The target was a metal-sulfur cluster assembly factor from Pallidibacillus, possibly a single domain of the full protein.

Target sequence: MTIEDKIYEELKFVFDPEFGVSIVDLGYIYQLHVDEQYNVKITMTCISESVQIQDWLKSGVEFAVASVDGIKSVTVELVSEPKWNPSMMKKSIKNELIGIKEK

The site centered on a loop running from the target's Phe15 to Ser22. Around it lay helical surfaces bearing Glu10, Lys12, Phe13, Asp25, Trp56 and Phe63, along with a stretch from Lys90 to Glu96. The binder was a nanobody, numbered here sequentially along its chain.

Starting binder: QVQLQESGGGLVQPGGSLRLSCAASGRISSRYQSSWFRQAPGKEREFVAVAQARGHNTFYADSVQGRFTVSRDDAKNTVYLQMNSLKPEDTAVYYCAITQLDDSDSTRRYWGQGTQVTVSA

Computed backbone of the complex, before any changes:
């Protein structure tokens, strides 16, 4: 597994507080870059316009990435472009959001 | 596969306290998110509180900030909502939810059946 793969595995456990869905499944992670010194830069978005929720999610992402062995630093940038839209979600999550109950 | 049972609700005077419990059974990941929602009669279900599995990250709705606290006891697979300084507007059915990844790395959210909290003089 690459270091990027390990980072994505940790990010799967960061859940949006309003939808209760992994931010990876929601399509919140736009870019992930790891340099040769293991400094990580993440570009992400968030559906909520609440600064408090945005800050809370950034902190969750920073903590998750920092938990991967060998990471030196983590920088997370919240962006509004490209604007998030439902097509960015994993297909199974769209079904859950429209009220189809999974068992 | 996962079942949640809330308890601890009841009738309480304004200004009082209640502690809700949410006992989880079945296959529970160590890395779940726990959350609480509530629904008053004739209103939509609304978010109350959430805790991520790691980092002790918590977030509360503005209406309960400073009065409600989430916690958990991993040995008992139980999540708690401590509710202090209760107001009549806190009257609702309270639902516990747990979010985790299943064996296919897909998000699954499980809901309890709810426990009634009534705050009245």
């Amino acid at each position: 597994m690459t270091i990027e793969d390990k980072i994505y595995e940790e990010l799967k456990f960061v859940f949006d507080p309003e939808f209760g869905v992994s931010i990876v499944d929601l399509g919140y992670i736009y870019q992930l870059h790891v340099d040769e010194q293991y400094n990580v830069k993440i570009t992400m978005t968030c559906i909520s316009e609440s600064v408090q929720i945005q800050d809370w999610l950034k902190s969750g992402v920073e903590f998750a990435v920092a938990s991967v062995d060998g990471i030196k630093s983590v920088t997370v940038e919240l962006v509004s472009e490209p604007k998030w839209n439902p097509s960015m979600m994993k297909k199974s999550i769209k079904n859950e959001l429209i009220g189809i109950k999974e068992k | 596969q996962v079942q949640l049972q809330e308890s601890g609700g009841g009738l309480v005077q304004p200004g009082g306290s209640l502690r809700l419990s949410c006992a989880a059974s079945g296959r529970i990941s160590s890395r779940y998110q726990s959350s609480w929602f509530r629904q008053a009669p004739g209103k939509e279900r609304e978010f109350v509180a959430v805790a991520q599995a790691r980092g002790h990250n918590t977030f509360y709705a503005d209406s309960v900030q400073g009065r409600f606290t989430v916690s958990r006891d991993d040995a008992k697979n139980t999540v708690y909502l401590q509710m202090n300084s209760l107001k009549p507007e806190d009257t609702a059915v309270y639902y516990c939810a747990i979010t985790q990844l299943d064996d296919s790395d897909s998000t699954r959210r499980y809901w309890g059946q709810g426990t009634q909290v009534t705050v009245s003089a």

All structures and binding effects described here came from computation, with nothing measured. Each mutant was built on and compared with the best design so far, called the template.

## Mutant 1: R31Y

The binder's Arg31, in CDR1, formed a salt bridge with the target's Glu10 and lay against its Phe13. R31Y had no predicted effect on binding and was not kept. Tyrosine retained the Phe13 contact without the salt bridge, while CDR2 picked up contacts with the target's Val14 and Phe15. The charge therefore seemed dispensable with an aromatic ring in its place.

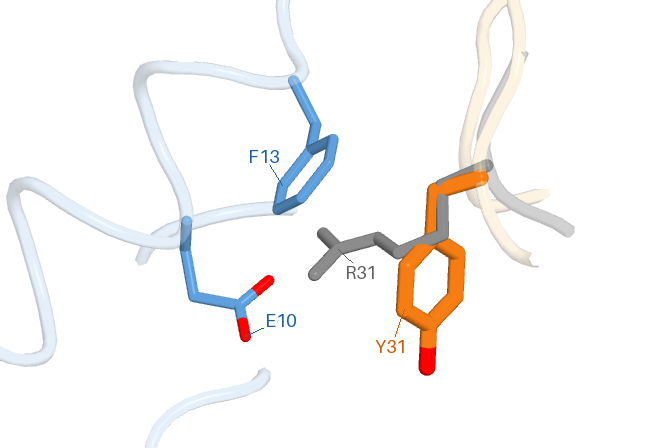
R31Y beside the target's Glu10 and Phe13, with the old side chain gray, the new one orange and target residues blue. Throughout, dashed lines are the polar contacts of just the one model drawn; only those that persist from model to model count as bonds in the text.

## Mutant 2: N57S and T107S

In CDR2, Asn57 rested on the target's Trp56 and hydrogen-bonded to its backbone. In CDR3, Thr107 touched the target's Phe15 and Val21 and hydrogen-bonded to Asp25 and the Ser22 backbone. The predicted consequence for complex formation was a gain, and this mutant became the template. Ser57 only grazed Trp56, and Ser107 kept just the Val21 and Ser22 interactions. These thinner contacts did not explain the gain, and neither replacement could be credited alone.

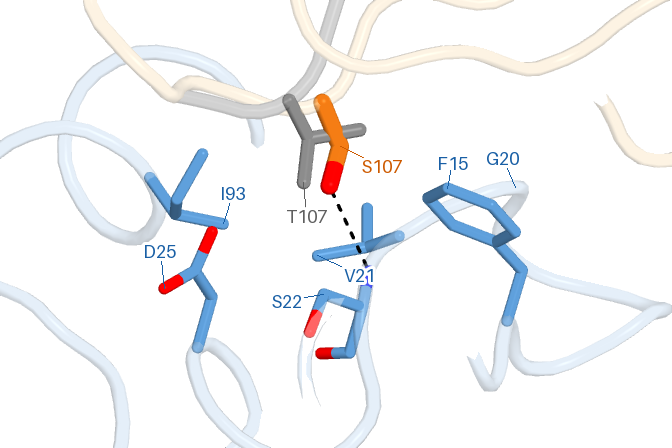
T107S among the target's Phe15, Val21, Ser22 and Asp25.

## Mutant 3: S106I

The binder's Ser106, in CDR3, made only glancing contact with the target's Asp25, Lys90 and Ser92. With S106I, the binder was expected to bind about as avidly as the template, which stayed in place. Isoleucine merely brushed the target's Ile93, apparently burying too little surface to matter.

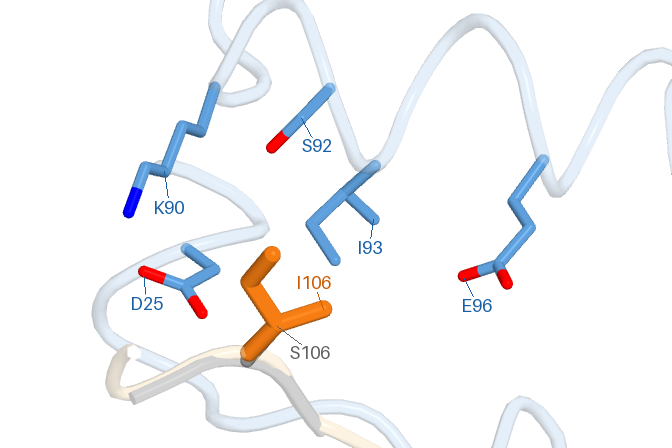
S106I near the target's Asp25, Lys90, Ser92 and Ile93.

## Mutant 4: Q52V

The binder's Gln52, in CDR2, leaned on the target's Trp56 and hydrogen-bonded to the Phe15 backbone. Q52V was neutral in the prediction and was set aside. Valine kept the Trp56 contact but could not supply the hydrogen bond. Elsewhere, the binder's Thr58 lost its backbone bond to Trp56, and its Arg54 gained a bond to the target's Ser67. The glutamine amide did not appear essential.

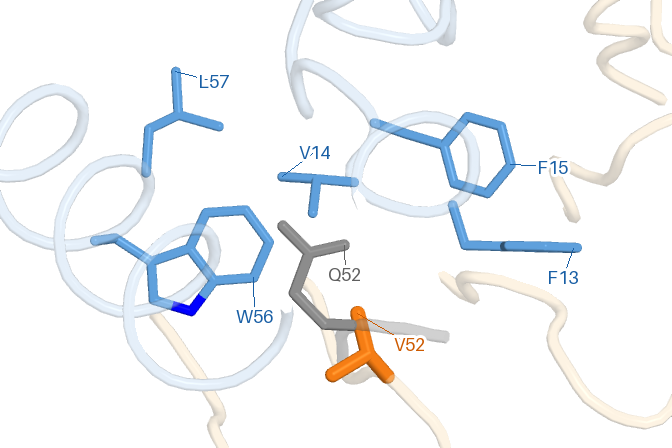
Q52V with the target's Phe15 and Trp56.

## Mutant 5: T99Y and L101V

In CDR3, Thr99 sat against the target's Phe15 and Gly20, while Leu101 touched its Lys12, Phe13 and Phe15. Together the replacements brought a computed loss in binding and were dropped. Tyr99 reached the target's Pro17 and bonded to its backbone, but Val101 fell short of Phe15, and the binder's Gln52 and Thr58 lost their hydrogen bonds to the target. Crowding by tyrosine, lost coverage from valine, or both could have been responsible.

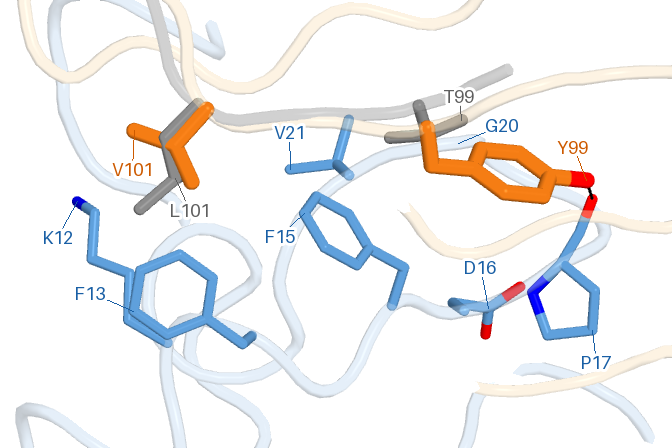
T99Y and L101V against the target's Lys12, Phe13, Phe15, Pro17 and Gly20.

## Mutant 6: Q33W

The binder's Gln33, in CDR1, contacted the target's Phe15 and hydrogen-bonded to its backbone. The Q33W mutant was predicted to bind less avidly than the template and was discarded. Tryptophan touched the target's Val14, Phe15 and Trp56 and bonded to the Phe13 backbone instead, while the binder's Gln52 also lost its bond to Phe15. The rigid indole may have been too bulky to sit comfortably beside the loop, despite its wider reach.

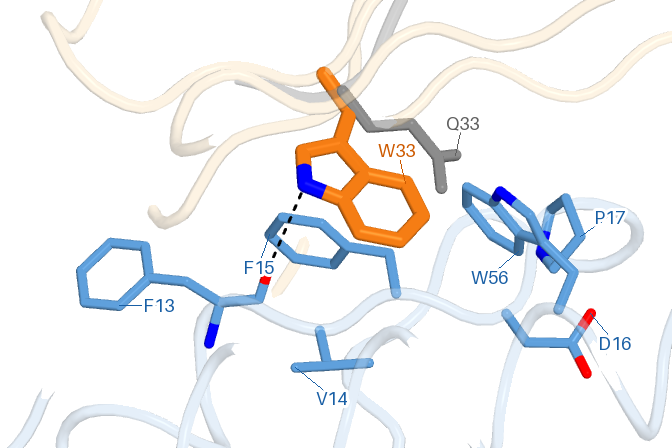
Q33W amid the target's Phe13, Val14, Phe15 and Trp56.

## Mutant 7: F59Y and S106T

Phe59, in CDR2, covered the target's Gln52, Ile53 and Trp56, and the binder's Ser106 skirted the target's Asp25, Lys90 and Ser92. The pair had no modelled effect on binding, so the template stood. Tyr59 covered the same patch, and Thr106 stayed loosely near Asp25, Lys90 and Ile93. Both replacements were conservative, and neither found a firm new partner.

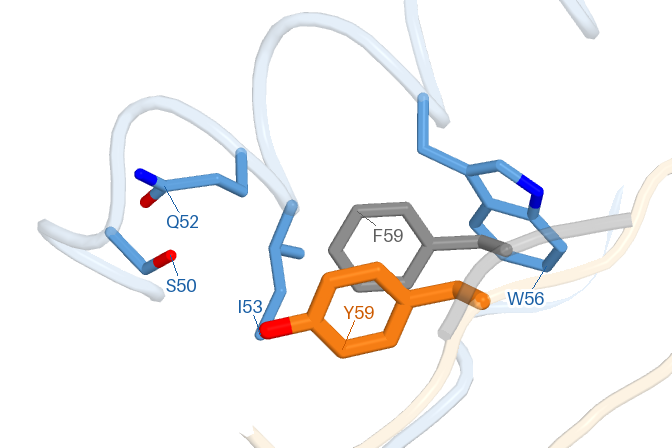
F59Y over the target's Gln52, Ile53 and Trp56.

## Mutant 8: G55S and L101F

Gly55, in CDR2, was only just within reach of the target's Phe63, and the binder's Leu101 lay across the target's Lys12, Phe13 and Phe15. The prediction showed no difference in complex formation, and neither replacement was retained. Ser55 settled against Phe63, and Phe101 extended to the target's Ser22. Among other shifts, the binder's Asp105 lost its salt bridge to Lys12 and gained a backbone bond to the target's Lys90, so gains and losses may have cancelled.

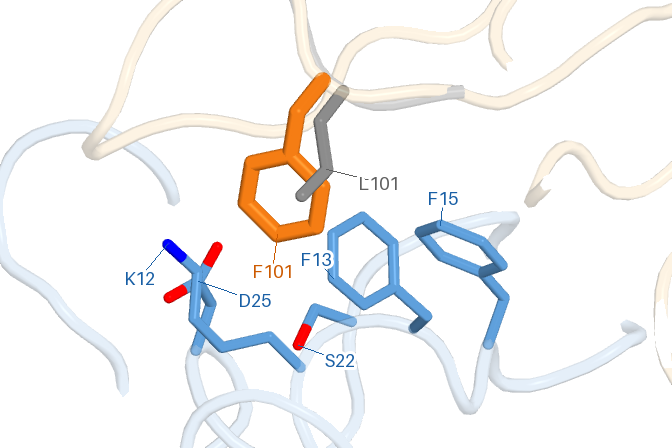
L101F beside the target's Lys12, Phe13, Phe15 and Ser22.

## Mutant 9: Q33M

The template still had Gln33 touching the target's Phe15 and bonded to its backbone. The Q33M mutant was expected to bind as well as the template and was not adopted. Methionine contacted the target's Phe15, Pro17 and Trp56, although the hydrogen bonds from binder positions 33, 52 and 58 disappeared. A flexible nonpolar chain seemed able to compensate where the bulkier tryptophan had not.

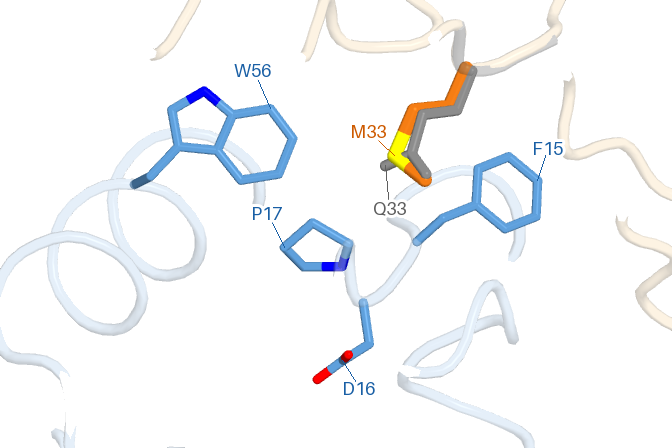
Q33M among the target's Phe15, Pro17 and Trp56.

## Mutant 10: L101F

Here the binder's Leu101, lying over the target's Lys12, Phe13 and Phe15, was replaced alone. L101F left predicted binding essentially unchanged and was not kept. The ring again reached the target's Ser22, and the binder's Asp105 again traded its Lys12 salt bridge for a backbone bond to Lys90. This aromatic patch appeared to accept either hydrophobic side chain, with no reward for the larger one.

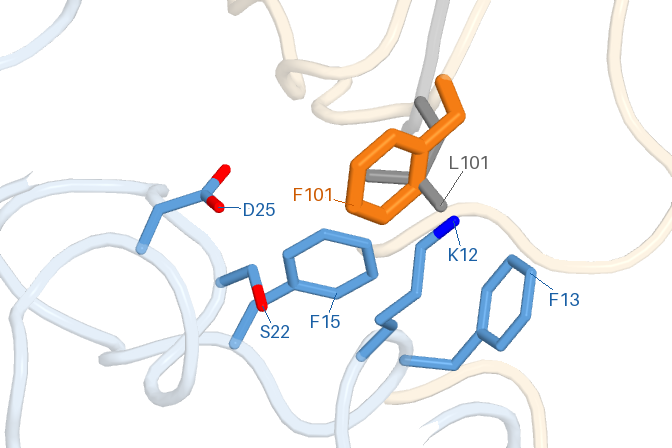
L101F with the target's Lys12, Phe13, Phe15 and Ser22.

## Mutant 11: T99S

The binder's Thr99 rested against the target's Phe15 and Gly20 without a hydrogen bond. T99S produced a computed gain in binding and entered the template. Serine held both contacts and bonded to the Gly20 backbone. The binder's Arg109 also reached the target's Phe19, although its Gln52 lost the bond to Phe15. Removing the methyl group probably let the hydroxyl approach the loop more closely.

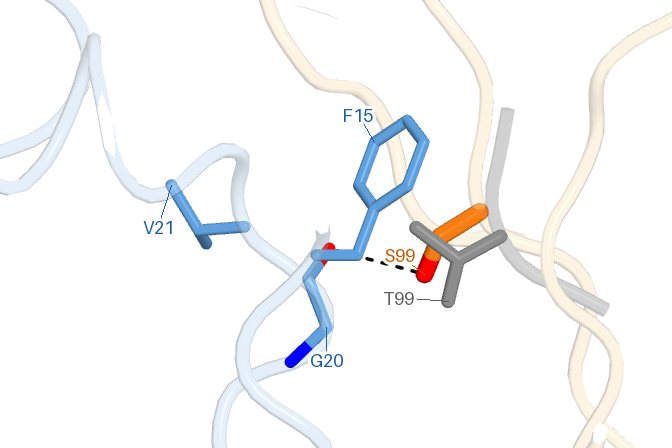
T99S next to the target's Phe15 and Gly20.

## Mutant 12: S57G and S106D

In the updated template's model, the binder's Ser57 touched and hydrogen-bonded to the target's Trp56, and its Ser106 bonded to the target's Lys90. The double mutant was predicted to bind about as avidly as the template and was passed over. Gly57 had little contact with Trp56. Asp106 formed a salt bridge with Lys90, bonded to the target's Ser92 and touched Ile93, but also approached the like-charged Asp25. That repulsion, or the loss at position 57, may have offset the new interactions.

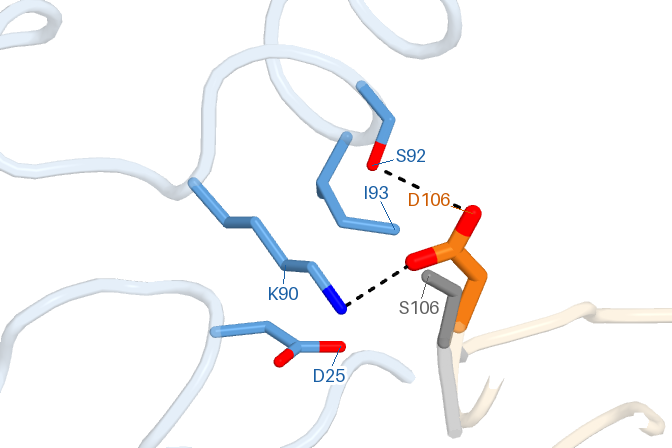
S106D among the target's Asp25, Lys90, Ser92 and Ile93.

## Mutant 13: G55I

The binder's Gly55 had only marginal contact with the target's Phe63. G55I was computed to have no effect, and glycine stayed. Isoleucine lay against the Phe63 ring, as serine had earlier, but filling this space seemed to contribute little.

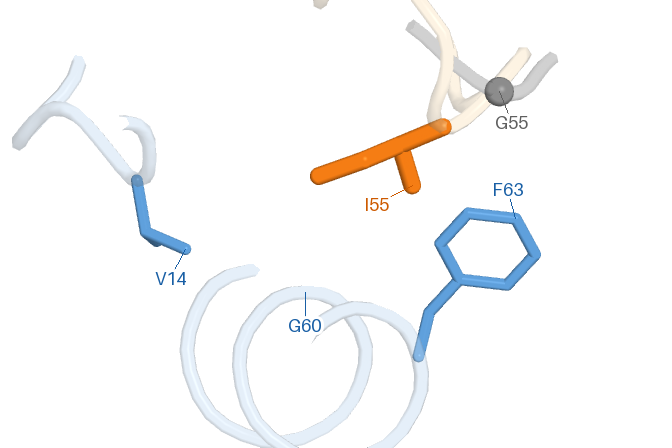
G55I near the target's Gly60 and Phe63.

## Mutant 14: F59Y

The binder's Phe59, spanning the target's Gln52, Ile53 and Trp56, was now replaced by itself. F59Y made no difference to predicted complex formation and was not carried forward. Tyrosine kept the same neighbors, and hydrogen bonds gained elsewhere brought no evident benefit. The ring presumably did the work, as the hydroxyl found no partner on the target.

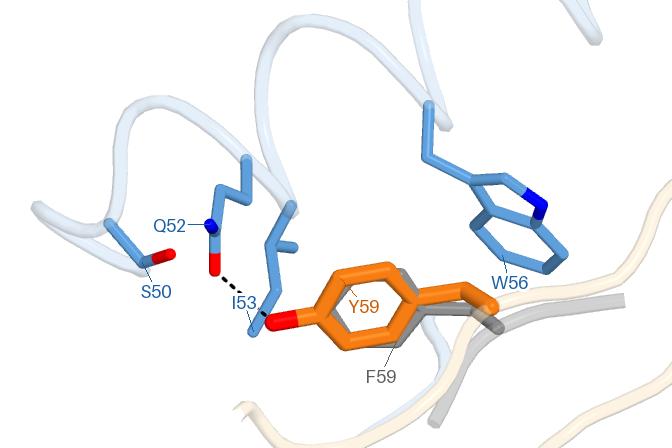
F59Y against the target's Gln52, Ile53 and Trp56.

## Mutant 15: S99I and S104L

In CDR3, Ser99 touched the target's Phe15 and Gly20 and bonded to the Gly20 backbone, while Ser104 brushed the target's Lys90. This mutant was expected to bind less avidly than the template and was rejected. Ile99 kept the contacts without the hydrogen bond, and Leu104 had no lasting partner. The binder's Gln33, Thr58 and Ser106 also lost bonds to the target. The result fitted a preference for a small hydroxyl side chain at 99, though S104L may have contributed.

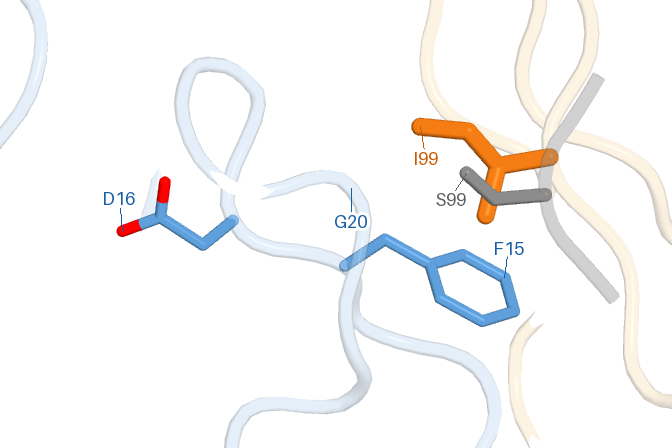
S99I beside the target's Phe15, Asp16 and Gly20.

## Mutant 16: R31S and S107Y

The binder's Arg31 paired with the target's Glu10 and touched Phe13. Its Ser107 lay against the target's Val21 and hydrogen-bonded to the Ser22 backbone and, in this template, to Asp25. The combination was strongly unfavorable in the prediction and was dropped. The mutant could not be placed reliably on the target, so its contacts were unknown. Tyrosine may have overfilled a tight polar site, but losing the Phe13 and Glu10 contacts at position 31 could also have mattered.

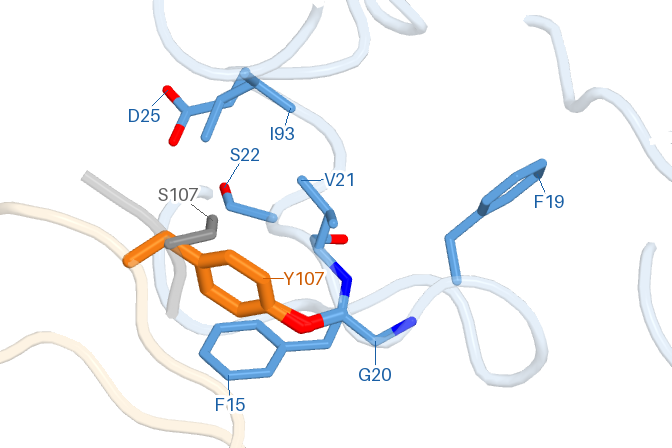
S107Y with the target's Phe15, Val21, Ser22 and Asp25.

## Mutant 17: S107V

Ser107 of the binder, with its hydrogen bonds to the target's Ser22 and Asp25, was replaced alone. S107V caused a large predicted loss in binding, and serine was retained. Valine touched the target's Phe15 and Ser22 but made no hydrogen bonds. The binder's Leu101 also slipped off Phe15, and its Ser106 released the target's Lys90. Since the similarly shaped threonine had served in the starting design, the missing hydroxyl was the likeliest cause.

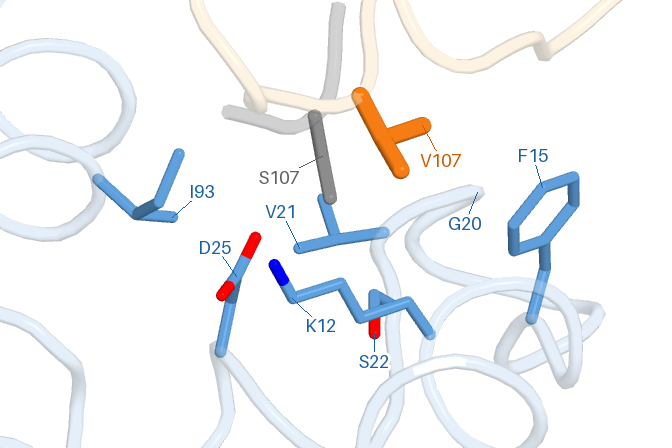
S107V among the target's Phe15, Val21, Ser22 and Asp25.

## Mutant 18: Q52S

By now the binder's Gln52 rested on the target's Trp56 without its earlier hydrogen bond. The Q52S mutant was predicted to bind more avidly and became the template. Serine kept the Trp56 contact, while the binder's Ala53 met the target's Phe15 and its His56 met Phe63. The binder's Gln33 shifted its bond from the Phe15 backbone to that of Asp16, and Thr58 lost its bond to Trp56. A small, unbranched side chain may have let CDR2 settle closer, a benefit not seen with valine on an earlier template.

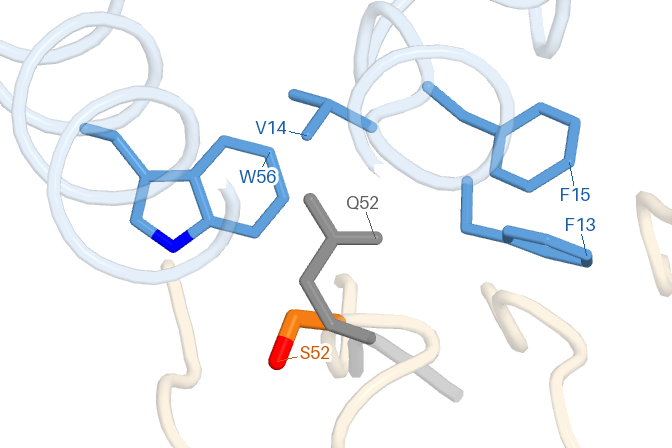
Q52S with the target's Phe15 and Trp56.

## Mutant 19: A53E

Ala53, in CDR2, sat against the target's Phe15. A53E had no computed effect on binding and was not kept. Glutamate touched the target's Phe13 instead, and the binder's Arg54 lost both its salt bridge with the target's Glu10 and its contact with Phe63. The contacts did not explain why these losses were tolerated.

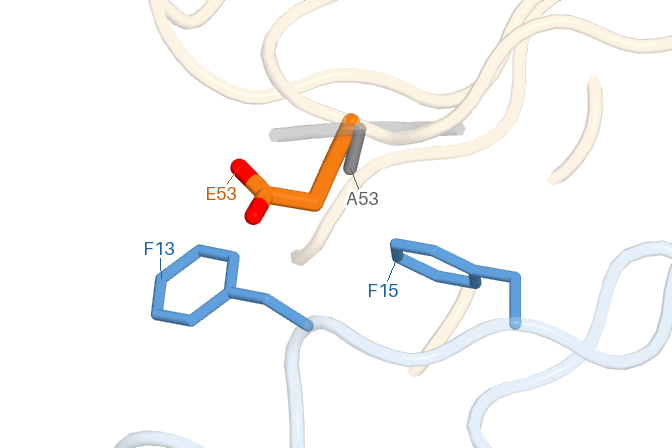
A53E near the target's Phe13 and Phe15.

## The resulting design

The best design overall was mutant 18, carrying Q52S, N57S, T99S and T107S. It was predicted to bind far better than the starting nanobody, with a confidently modelled interface.

Final binder: QVQLQESGGGLVQPGGSLRLSCAASGRISSRYQSSWFRQAPGKEREFVAVASARGHSTFYADSVQGRFTVSRDDAKNTVYLQMNSLKPEDTAVYYCAISQLDDSDSSRRYWGQGTQVTVSA

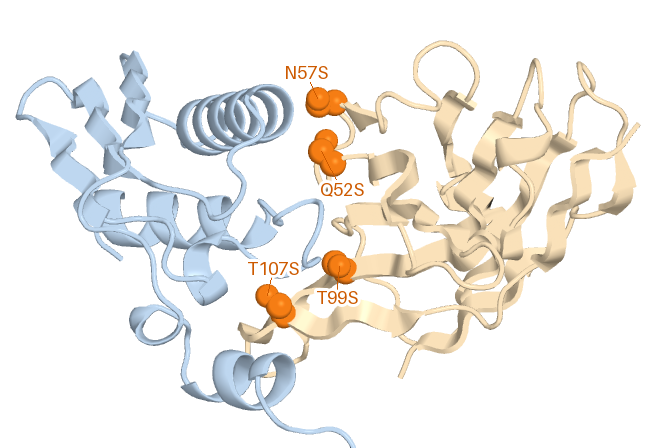
The whole final complex, with the target pale blue, the binder pale orange and the side chains that differ from the start as orange spheres.

## What the target wanted

The predictions favored small hydroxyl side chains where CDR3 met the target's loop. The binder's Ser107, bonded to the target's Ser22 and Asp25, was the most sensitive position tested alone, and its Ser99 bonded to the Gly20 backbone. Serine was also favored at binder position 52, beside the target's Trp56. The serine at 57 was adopted only as half of a pair.

Hydrophobic contact complemented these bonds. The binder's Val50 and an aromatic ring at 59 covered the target's Trp56, leucine or phenylalanine at 101 covered Phe13 and Phe15, and glutamine or methionine at 33 met Phe15. The binder's Arg31 and Arg54 paired with the target's Glu10, Asp105 with Lys12, and Arg108 with Glu96. The bridges from 31, 54 and 105 could each be lost without clear predicted cost, and replacements at 55 and 106 offered no gain.

The predictions argued against removing the hydroxyl at binder position 107 and against tryptophan at 33. On evidence from double mutants only, they also discouraged bulky residues at 99 and 107. Added contacts alone were a poor guide, and every replacement carried forward made a side chain smaller.